# Mutating a nanobody against ubiquitin-conjugating enzyme E2 G2

The site on ubiquitin-conjugating enzyme E2 G2 poses a mixed chemical problem: exposed hydrophobic side chains on helix and strand lie between lysines and an acidic loop. A binder must cover the nonpolar surface without burying unpartnered charges. All structures and binding effects here are model predictions, and experiments may disagree.

Target sequence: MVGMALRRLMSEFKQLSKNPPEGILAGPVDEENFFEWDCLITGPEGTSFAGGLFPAKLFFNADYPLAPPKMKFTCNMFHPNIYPDGSVCISILHSGGDPTGYETSAEQWSPVQSVEKILISVLNLLAEPNVESPANVCAAKMMRENPSQFKEIAKDVVRKSLVRPELP

Starting nanobody: EVQLLESGGGLVQPGGSLRLSCAASGRTSDISILAWFRQAPGKERELVSEIFRRGSTEYADSVKGRFTISRDNSKNTLYLQMNSLKPEDTAVYYCNAFIIKRYTYIEYWGQGTLVTVSS

Folding the sequences together gives this model.
């Protein structure tokens, strides 16, 4: 039993549920699986992803909040910082030093971070991709070299996100 | 809607025992977590123990080994067996029901029952 992690996640769930940031909904799958959360992230206005409804999951370990969760979109995403399998690559989800040095200005994981801060960081990532250290090389290259084509693909991702009725 | 009614509080000497009951009524099949909280005078309400729908339990460190949470699903009743009571266990004890919904929750509280541990 991992009572400290569970108490922290319960507290964060109550806070996030009571005062959800705009564009973000998240909560545990059920009471038995409090270490796996469903998330719904809306594409920020004024971006290529505007209007999208993007489901994702957070996976917590028993040592939360000492270690960050893993995050994975469960819909098709085309973004420089999201792996083709949906896994999210952003500095707040990494603990320890930055081996590349490219994330020196970006906030990394520490126990004072939260699910709310993770999800807000992901919203910001959708608006401002980091093309210098890509998880999806194809998306990063296209964003640099053919931004019109990137936007067309992003619009298709948005449309496809809206035809999954079993998701919120 | 869920309604919770606590009973079993009272005055007890240090080292004594009490058993608290919380009768739940209404749509109780939706309850994800049942819990006991307590609030001592001048202090914030704190979690004492909780039991999840599938039976796992958690305890505050201050009560581990002395308190036992249990439930009787046929009677929709939550129990707290309190043994080896200490003066610092003096508080109003509250029953709590927590229902997980998609992206949100609903929480219900009882009115509380007073436990006084004093010689």
């Amino acid at each position: 039993m991992v009572g400290m992690a569970l108490r922290r996640l319960m507290s964060e769930f109550k806070q996030l549920s009571k005062n959800p940031p705009e564009g973000i909904l998240a909560g545990p799958v059920d009471e038995e699986n409090f270490f796996e959360w469903d998330c719904l992230i809306t594409g920020p206005e004024g971006t290529s992803f505007a209007g999208g409804l993007f489901p994702a999951k957070l996976f917590f370990n028993a040592d939360y909040p000492l270690a960050p969760p893993k995050m994975k979109f469960t819909c098709n995403m085309f973004h420089p910082n999201i792996y083709p399998d949906g896994s999210v690559c952003i500095s707040i989800l990494h603990s320890g030093g930055d081996p590349t040095g490219y994330e020196t200005s970006a906030e990394q994981w520490s126990p004072v971070q939260s699910v709310e801060k993770i999800l807000i960081s992901v919203l910001n990532l959708l608006a401002e991709p980091n093309v210098e250290s890509p998880a999806n090389v194809c998306a990063a290259k296209m964003m640099r070299e053919n931004p019109s084509q990137f936007k067309e693909i992003a619009k298709d991702v948005v449309r496809k996100s809206l035809v999954r009725p079993e998701l919120p | 809607e869920v309604q919770l009614l606590e009973s079993g509080g009272g005055l007890v000497q240090p080292g004594g025992s009490l058993r608290l009951s919380c009768a739940a009524s209404g749509r109780t099949s939706d309850i994800s977590i049942l819990a006991w909280f307590r609030q001592a005078p001048g202090k914030e309400r704190e979690l004492v123990s909780e039991i999840f729908r599938r039976g796992s339990t958690e305890y505050a460190d201050s009560v581990k080994g002395r308190f036992t949470i249990s439930r009787d699903n046929s009677k929709n009743t939550l129990y707290l067996q309190m043994n080896s009571l200490k003066p610092e266990d003096t508080a109003v004890y509250y029953c709590n029901a927590f229902i997980i919904k998609r992206y949100t929750y609903i929480e219900y509280w009882g009115q509380g029952t007073l436990v006084t541990v004093s010689s």

Numbering runs sequentially along each chain, without an antibody scheme. The nanobody's CDR1 and CDR2 loops face target Glu31 and Glu32, while CDR3 spans the helix around target Phe13 and the adjoining strands. Each mutant is built on, and compared with, the best design so far, called the incumbent. All mutations are in the binder.

## Phenylalanine 52 to tryptophan, tyrosine 105 to phenylalanine

Phe52 in CDR2 touches target Leu6 and Glu31; Tyr105 in CDR3 lies against target Phe13, Lys14 and Ser17. Following these mutations, the nanobody is predicted to bind more strongly and becomes the incumbent. Trp52 additionally reaches target Met10 and Phe34, and Phe105 adds target Lys18, although binder Glu58 leaves target Met1. Broader nonpolar coverage may explain the gain.

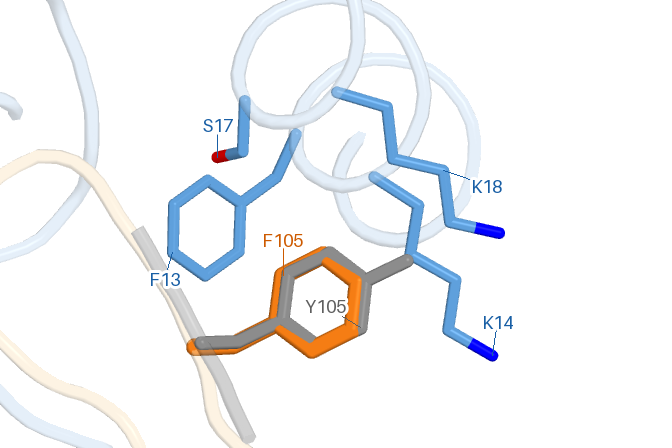
Tyrosine 105 to phenylalanine (old side chain gray, new orange), with target Phe13, Lys14, Ser17 and Lys18 in blue. Dashes in these pictures mark polar contacts in a single prediction; a bond that most other predictions lack is treated as absent in the text.

## Isoleucine 100 to leucine, tyrosine 103 to phenylalanine, phenylalanine 105 to tyrosine

In CDR3, Ile100 touches target Phe13, Pro28, Asp30, Glu31 and Phe34. Tyr103 covers the strands and makes a backbone hydrogen bond to target Ser17, while Phe105 rests on the helix. This mutant is predicted to outbind the incumbent and replaces it.

Leu100 keeps those partners except Asp30, and Tyr105 gives up target Lys18. Phe103 contacts target Leu25, Ala26, Asp38 and Leu40, and binder Thr104 takes over bonding to Ser17. A ring without a hydroxyl may suit this largely nonpolar patch, but no mutation is isolated.

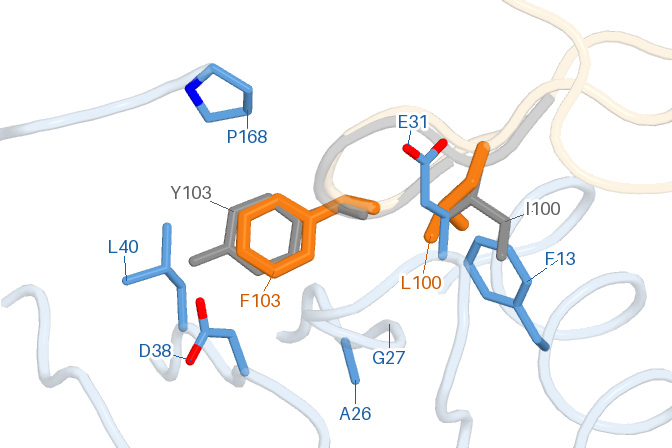
Tyrosine 103 to phenylalanine and isoleucine 100 to leucine, with target Phe13, Ala26, Glu31, Asp38 and Leu40.

## Phenylalanine 103 to tyrosine, threonine 104 to serine

Phe103 covers the strands, and Thr104 hydrogen-bonds to target Ser17. Against the incumbent, this pair is predicted to perform about equally and is not retained. Tyr103 loses target Leu40 and Ser104 only grazes the helix, but the backbone at 103 bonds to Ser17, perhaps compensating.

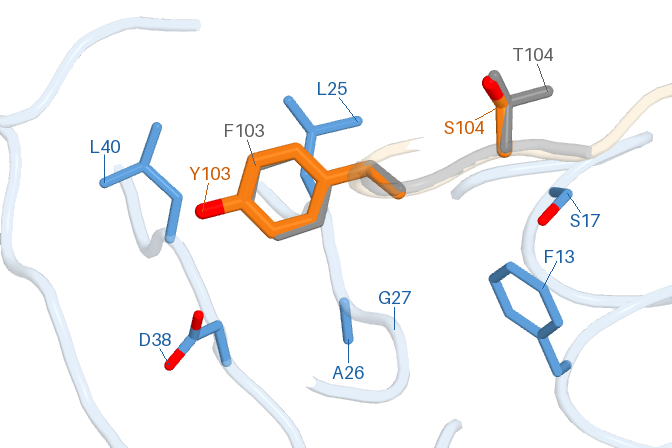
Phenylalanine 103 to tyrosine and threonine 104 to serine, with target Ser17, Leu25, Ala26 and Leu40.

## Tryptophan 52 to arginine, arginine 53 to lysine

Trp52 now touches target Leu6, Glu31, Glu32 and Phe34, while Arg53 forms a salt bridge with Glu31. The computed effect on binding is positive, and both mutations are carried forward.

Arg52 hydrogen-bonds to the backbone of target Glu31 and lies against Glu32, which gains a hydrogen bond from binder Ser56. Lys53 makes little contact. A cationic hydrogen-bond donor plausibly suits this acidic loop, enough to offset the lost ring and salt bridge.

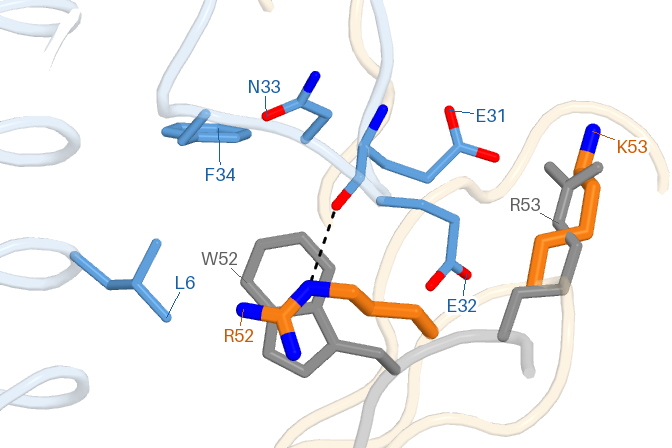
Tryptophan 52 to arginine and arginine 53 to lysine, with target Leu6, Glu31, Glu32 and Phe34.

## Arginine 52 to phenylalanine, arginine 54 to glutamine, phenylalanine 103 to leucine

Both arginines hydrogen-bond to the target's acidic loop, and Phe103 covers the strands. In this model, the mutations leave the nanobody far worse at binding. No reliable pose emerges, possibly because both ends of the interface are weakened together.

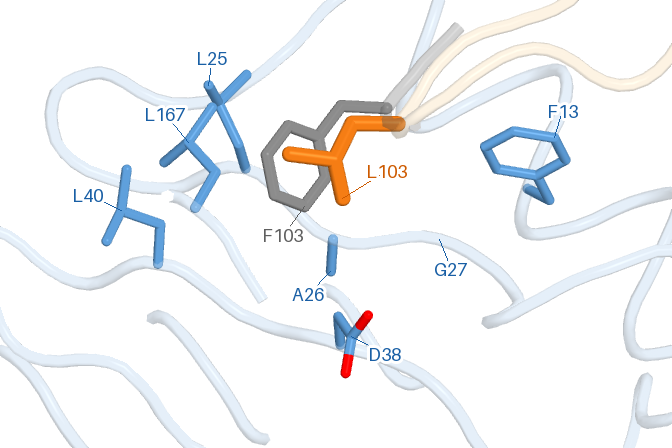
Phenylalanine 103 to leucine, with target Leu25, Ala26, Asp38 and Leu40.

## Serine 32 to aspartate, serine 56 to lysine, threonine 104 to proline

Binder Ser32 in CDR1 touches target Glu31; Ser56 and Thr104 hydrogen-bond to target Glu32 and Ser17, respectively. Following these mutations, predicted binding is much weaker, and the placement is uncertain. Aspartate may repel the acidic loop, while proline removes a hydroxyl and constrains CDR3.

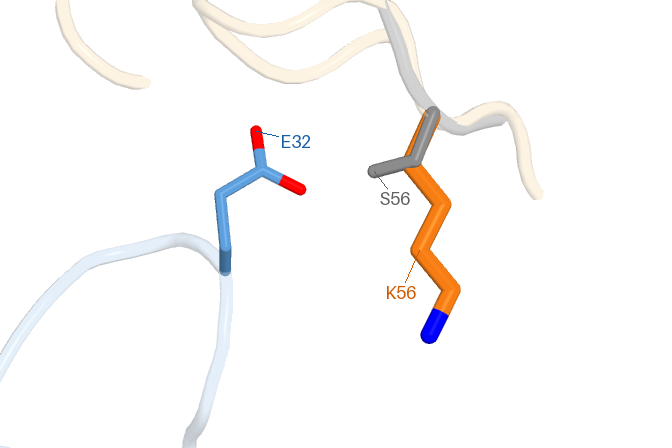
Serine 56 to lysine, laid onto the incumbent's pose beside target Glu32.

## Serine 32 to arginine, threonine 104 to isoleucine

Binder Ser32 rests against target Glu31, and Thr104 bonds to target Ser17. The mutant is predicted to underperform the incumbent. Arg32 forms a salt bridge with Glu31, but binder Arg54 loses its backbone bond to target Glu32 and Leu100 leaves Glu31. Ile104 scarcely meets the helix, although the Phe103 backbone picks up Ser17. The new charge pair apparently cannot repay these losses.

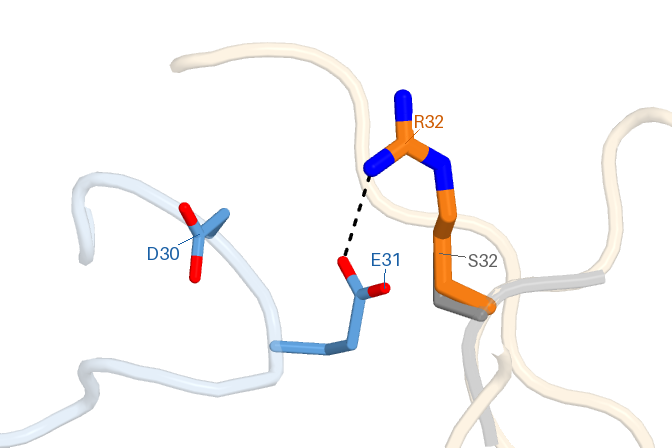
Serine 32 to arginine, with target Asp30 and Glu31.

## Arginine 52 to threonine, glycine 55 to tyrosine, leucine 100 to isoleucine

Arg52 bonds to the backbone of target Glu31, Gly55 grazes target Glu32, and Leu100 sits between helix and loop. Against the incumbent, this set is predicted to fare far worse. Thr52 bonds to Glu32 instead, Tyr55 finds no stable partner, and Ile100 adds target Phe34. With packing at 100 preserved, the lost arginine or reduced backbone freedom at 55 seems the likelier cause.

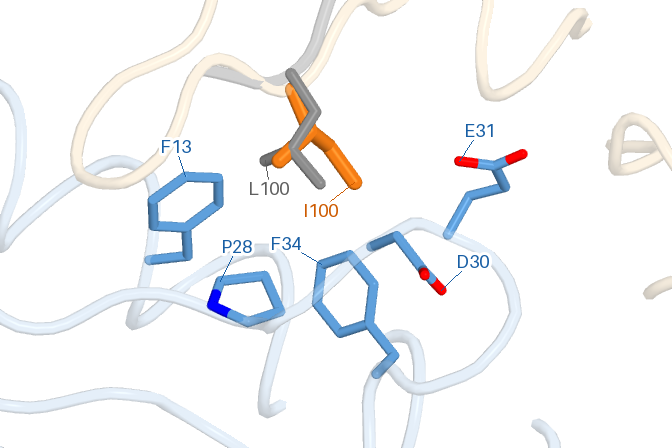
Leucine 100 to isoleucine, with target Phe13, Pro28, Asp30, Glu31 and Phe34.

## Arginine 52 to phenylalanine, phenylalanine 103 to tyrosine

Arg52 engages the acidic loop, and Phe103 the strands. The computed effect on binding is negative. Phe52 touches target Leu6 and Glu32 but cannot donate the hydrogen bond to Glu31. Tyr103 again trades target Leu40 for a backbone bond to Ser17. Because that trade appeared in an earlier neutral mutant, suspicion falls mainly on position 52.

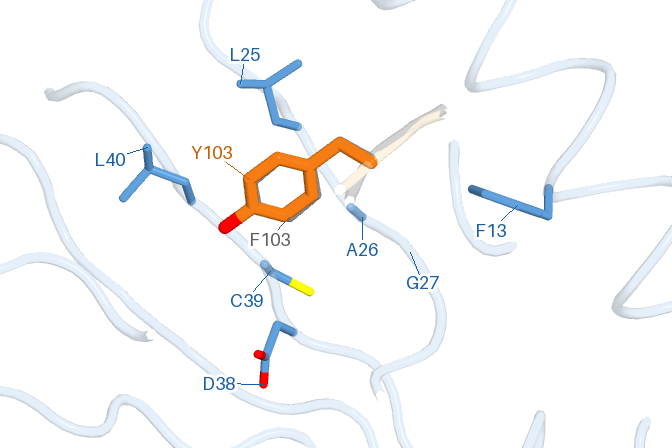
Phenylalanine 103 to tyrosine, with target Leu25, Ala26, Asp38 and Leu40.

## Arginine 102 to histidine, phenylalanine 103 to proline

Arg102 touches target Pro168, at the chain's end, while Phe103 lies on the strands. In this model, the pair leaves the nanobody far worse at binding, without a dependable pose. Proline removes the aromatic surface and may distort CDR3; the histidine's share is unknown.

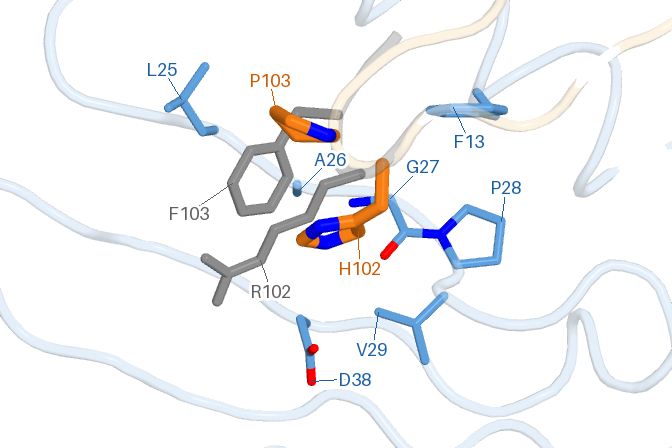
Phenylalanine 103 to proline and arginine 102 to histidine, with target Phe13, Leu25, Ala26 and Asp38.

## Serine 32 to glycine, isoleucine 33 to leucine, serine 56 to glutamate

Binder Ser32 contacts target Glu31, Ile33 brushes target Met10 and Glu31, and Ser56 bonds to target Glu32. Following these mutations, the nanobody is predicted to bind more weakly. Gly32 and Leu33 make only marginal contact, and Glu56 has no lasting partner, perhaps through repulsion by Glu32. A new backbone bond from binder Lys53 to that glutamate appears insufficient to compensate.

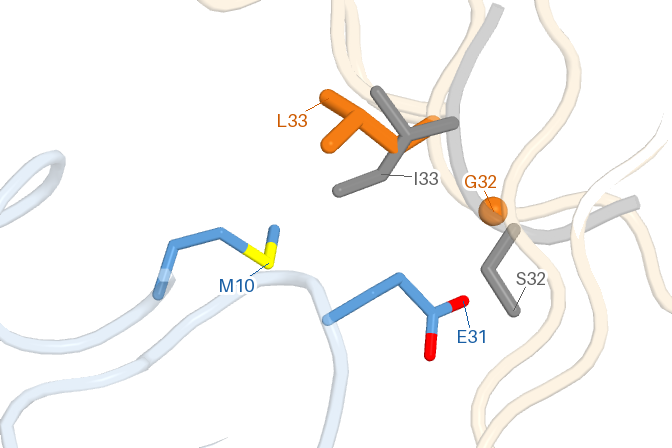
Serine 32 to glycine and isoleucine 33 to leucine, with target Met10 and Glu31.

## Leucine 100 to glutamate, phenylalanine 103 to lysine, tyrosine 105 to leucine

Leu100 and Tyr105 both contact target Phe13, and Phe103 covers the strands. The mutant is predicted to fall far short of the incumbent, and its position is unresolved. Charges at 100 and 103 would probably be costly to bury, with the glutamate also approaching target Asp30 and Glu31.

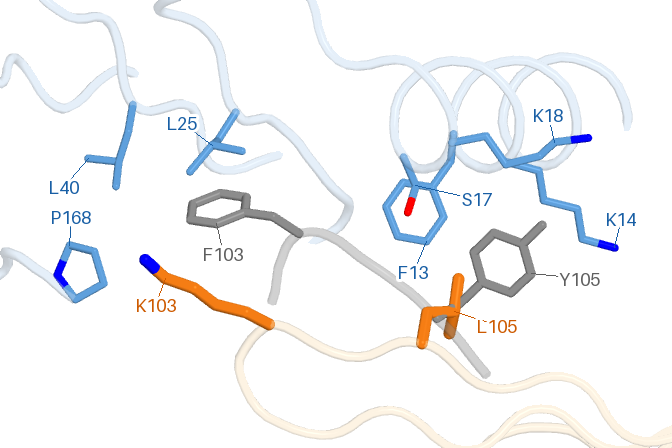
Phenylalanine 103 to lysine and tyrosine 105 to leucine, laid onto the incumbent's pose with target Phe13, Lys14, Leu25 and Leu40.

## Arginine 54 to glutamate, phenylalanine 103 to leucine, tyrosine 105 to proline

Arg54 engages target Glu32, while Phe103 and Tyr105 cover strands and helix. Against the incumbent, this set is predicted to perform far worse, yielding no credible complex. Charge reversal beside the acidic loop and the loss of both rings are each plausible causes.

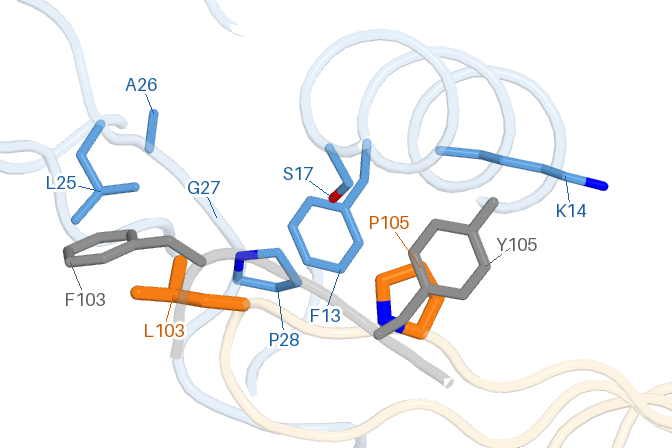
Phenylalanine 103 to leucine and tyrosine 105 to proline, with target Phe13, Lys14, Leu25 and Ala26.

## Phenylalanine 103 to valine, tyrosine 105 to asparagine

Phe103 lies over target Leu25 and Leu40, and Tyr105 over target Phe13 and Lys14. The computed effect on binding is strongly negative, with no settled pose. Since CDR2 is unchanged, the result implicates at least one ring, whose area the smaller replacement probably cannot cover.

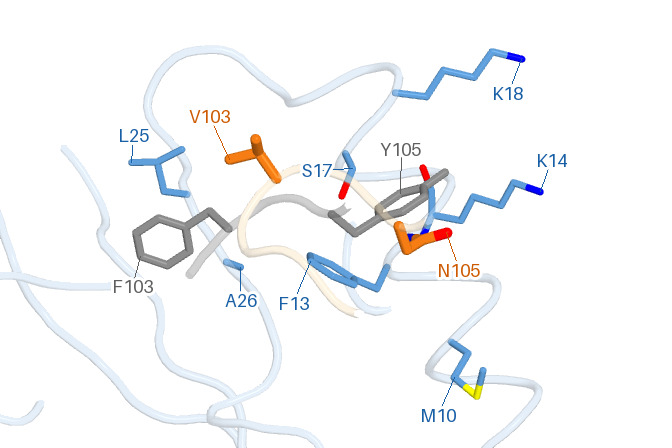
Phenylalanine 103 to valine and tyrosine 105 to asparagine, with target Phe13, Lys14, Leu25 and Ala26.

## Serine 32 to tyrosine, leucine 100 to phenylalanine

Binder Ser32 and Leu100 both touch target Glu31, and the leucine also meets Phe13, Pro28 and Asp30. In this model, the mutations leave the nanobody far worse at binding. Both new rings reach target Phe34, and binder Arg54 gains a salt bridge to target Glu32, yet the hydrogen bonds of Arg52 and Arg54 to the loop's residues through backbone atoms disappear. The added bulk may push CDR2 out of register.

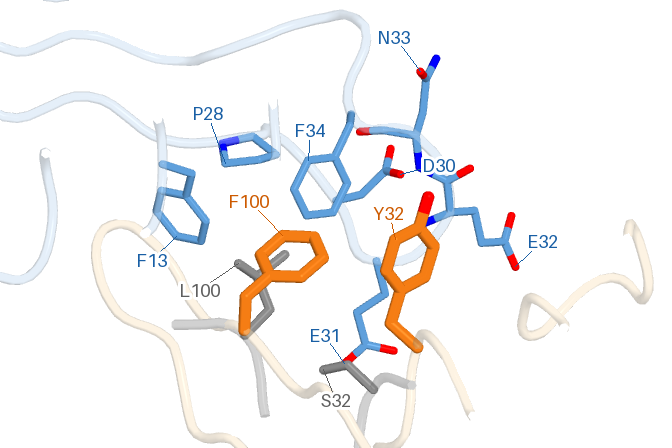
Leucine 100 to phenylalanine and serine 32 to tyrosine, with target Phe13, Pro28, Glu31 and Phe34.

## Glycine 55 to lysine, phenylalanine 103 to isoleucine, tyrosine 105 to serine

Gly55 lies near target Glu32, and the two rings rest on strands and helix. Following these mutations, predicted binding is much weaker, and no pose can be trusted. Lost aromatic coverage is again a likely reason, although replacing the glycine may contribute.

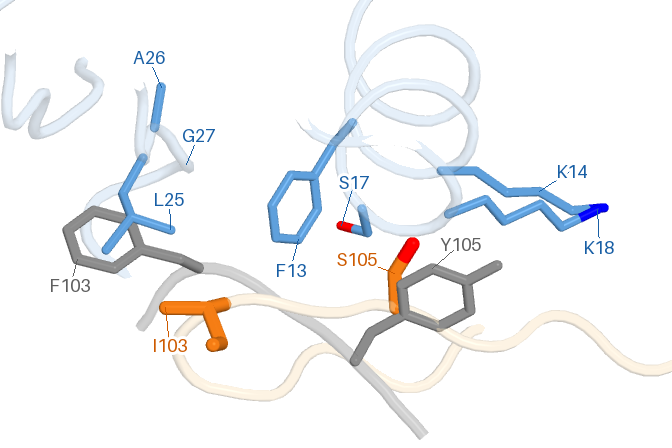
Phenylalanine 103 to isoleucine and tyrosine 105 to serine, with target Phe13, Lys14, Leu25 and Ala26.

## The resulting design

The best design carries phenylalanine 52 to arginine, arginine 53 to lysine, isoleucine 100 to leucine and tyrosine 103 to phenylalanine. It is predicted to bind far better than the starting nanobody, with a confidently modelled interface.

Final sequence: EVQLLESGGGLVQPGGSLRLSCAASGRTSDISILAWFRQAPGKERELVSEIRKRGSTEYADSVKGRFTISRDNSKNTLYLQMNSLKPEDTAVYYCNAFILKRFTYIEYWGQGTLVTVSS

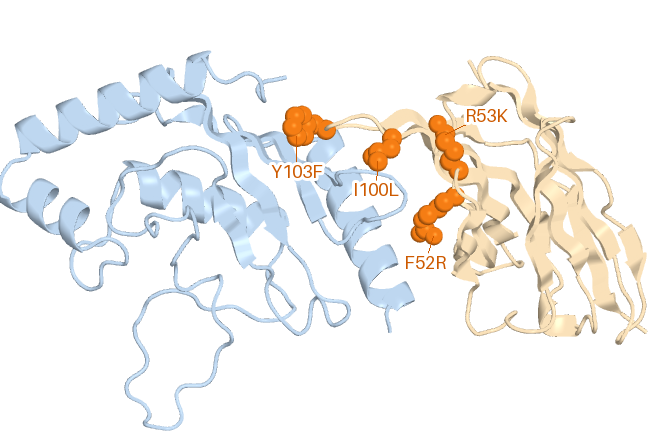
The whole final complex, with the target pale blue, the binder pale orange and side chains that differ from the start as orange spheres.

## What the predictions favor

On the target's helix and strands, the predictions favor hydrophobic coverage from CDR3: Phe98 over target Met10, Phe13 and Lys14, a medium aliphatic residue at 100, and aromatic rings at 103 and 105. At the margin, binder Thr104 hydrogen-bonds to target Ser17, and Glu107 pairs with target Lys14. At target Glu31 and Glu32, they favor hydrogen bonding from binder Arg52, Arg54 and Ser56, with a small serine at binder position 32.

They disfavor acidic residues facing that loop, added bulk at binder positions 32 and 100, proline within 103 to 105, and nonaromatic replacements at 103 and 105. Because every mutant combines mutations, these preferences remain inferences from recurring patterns.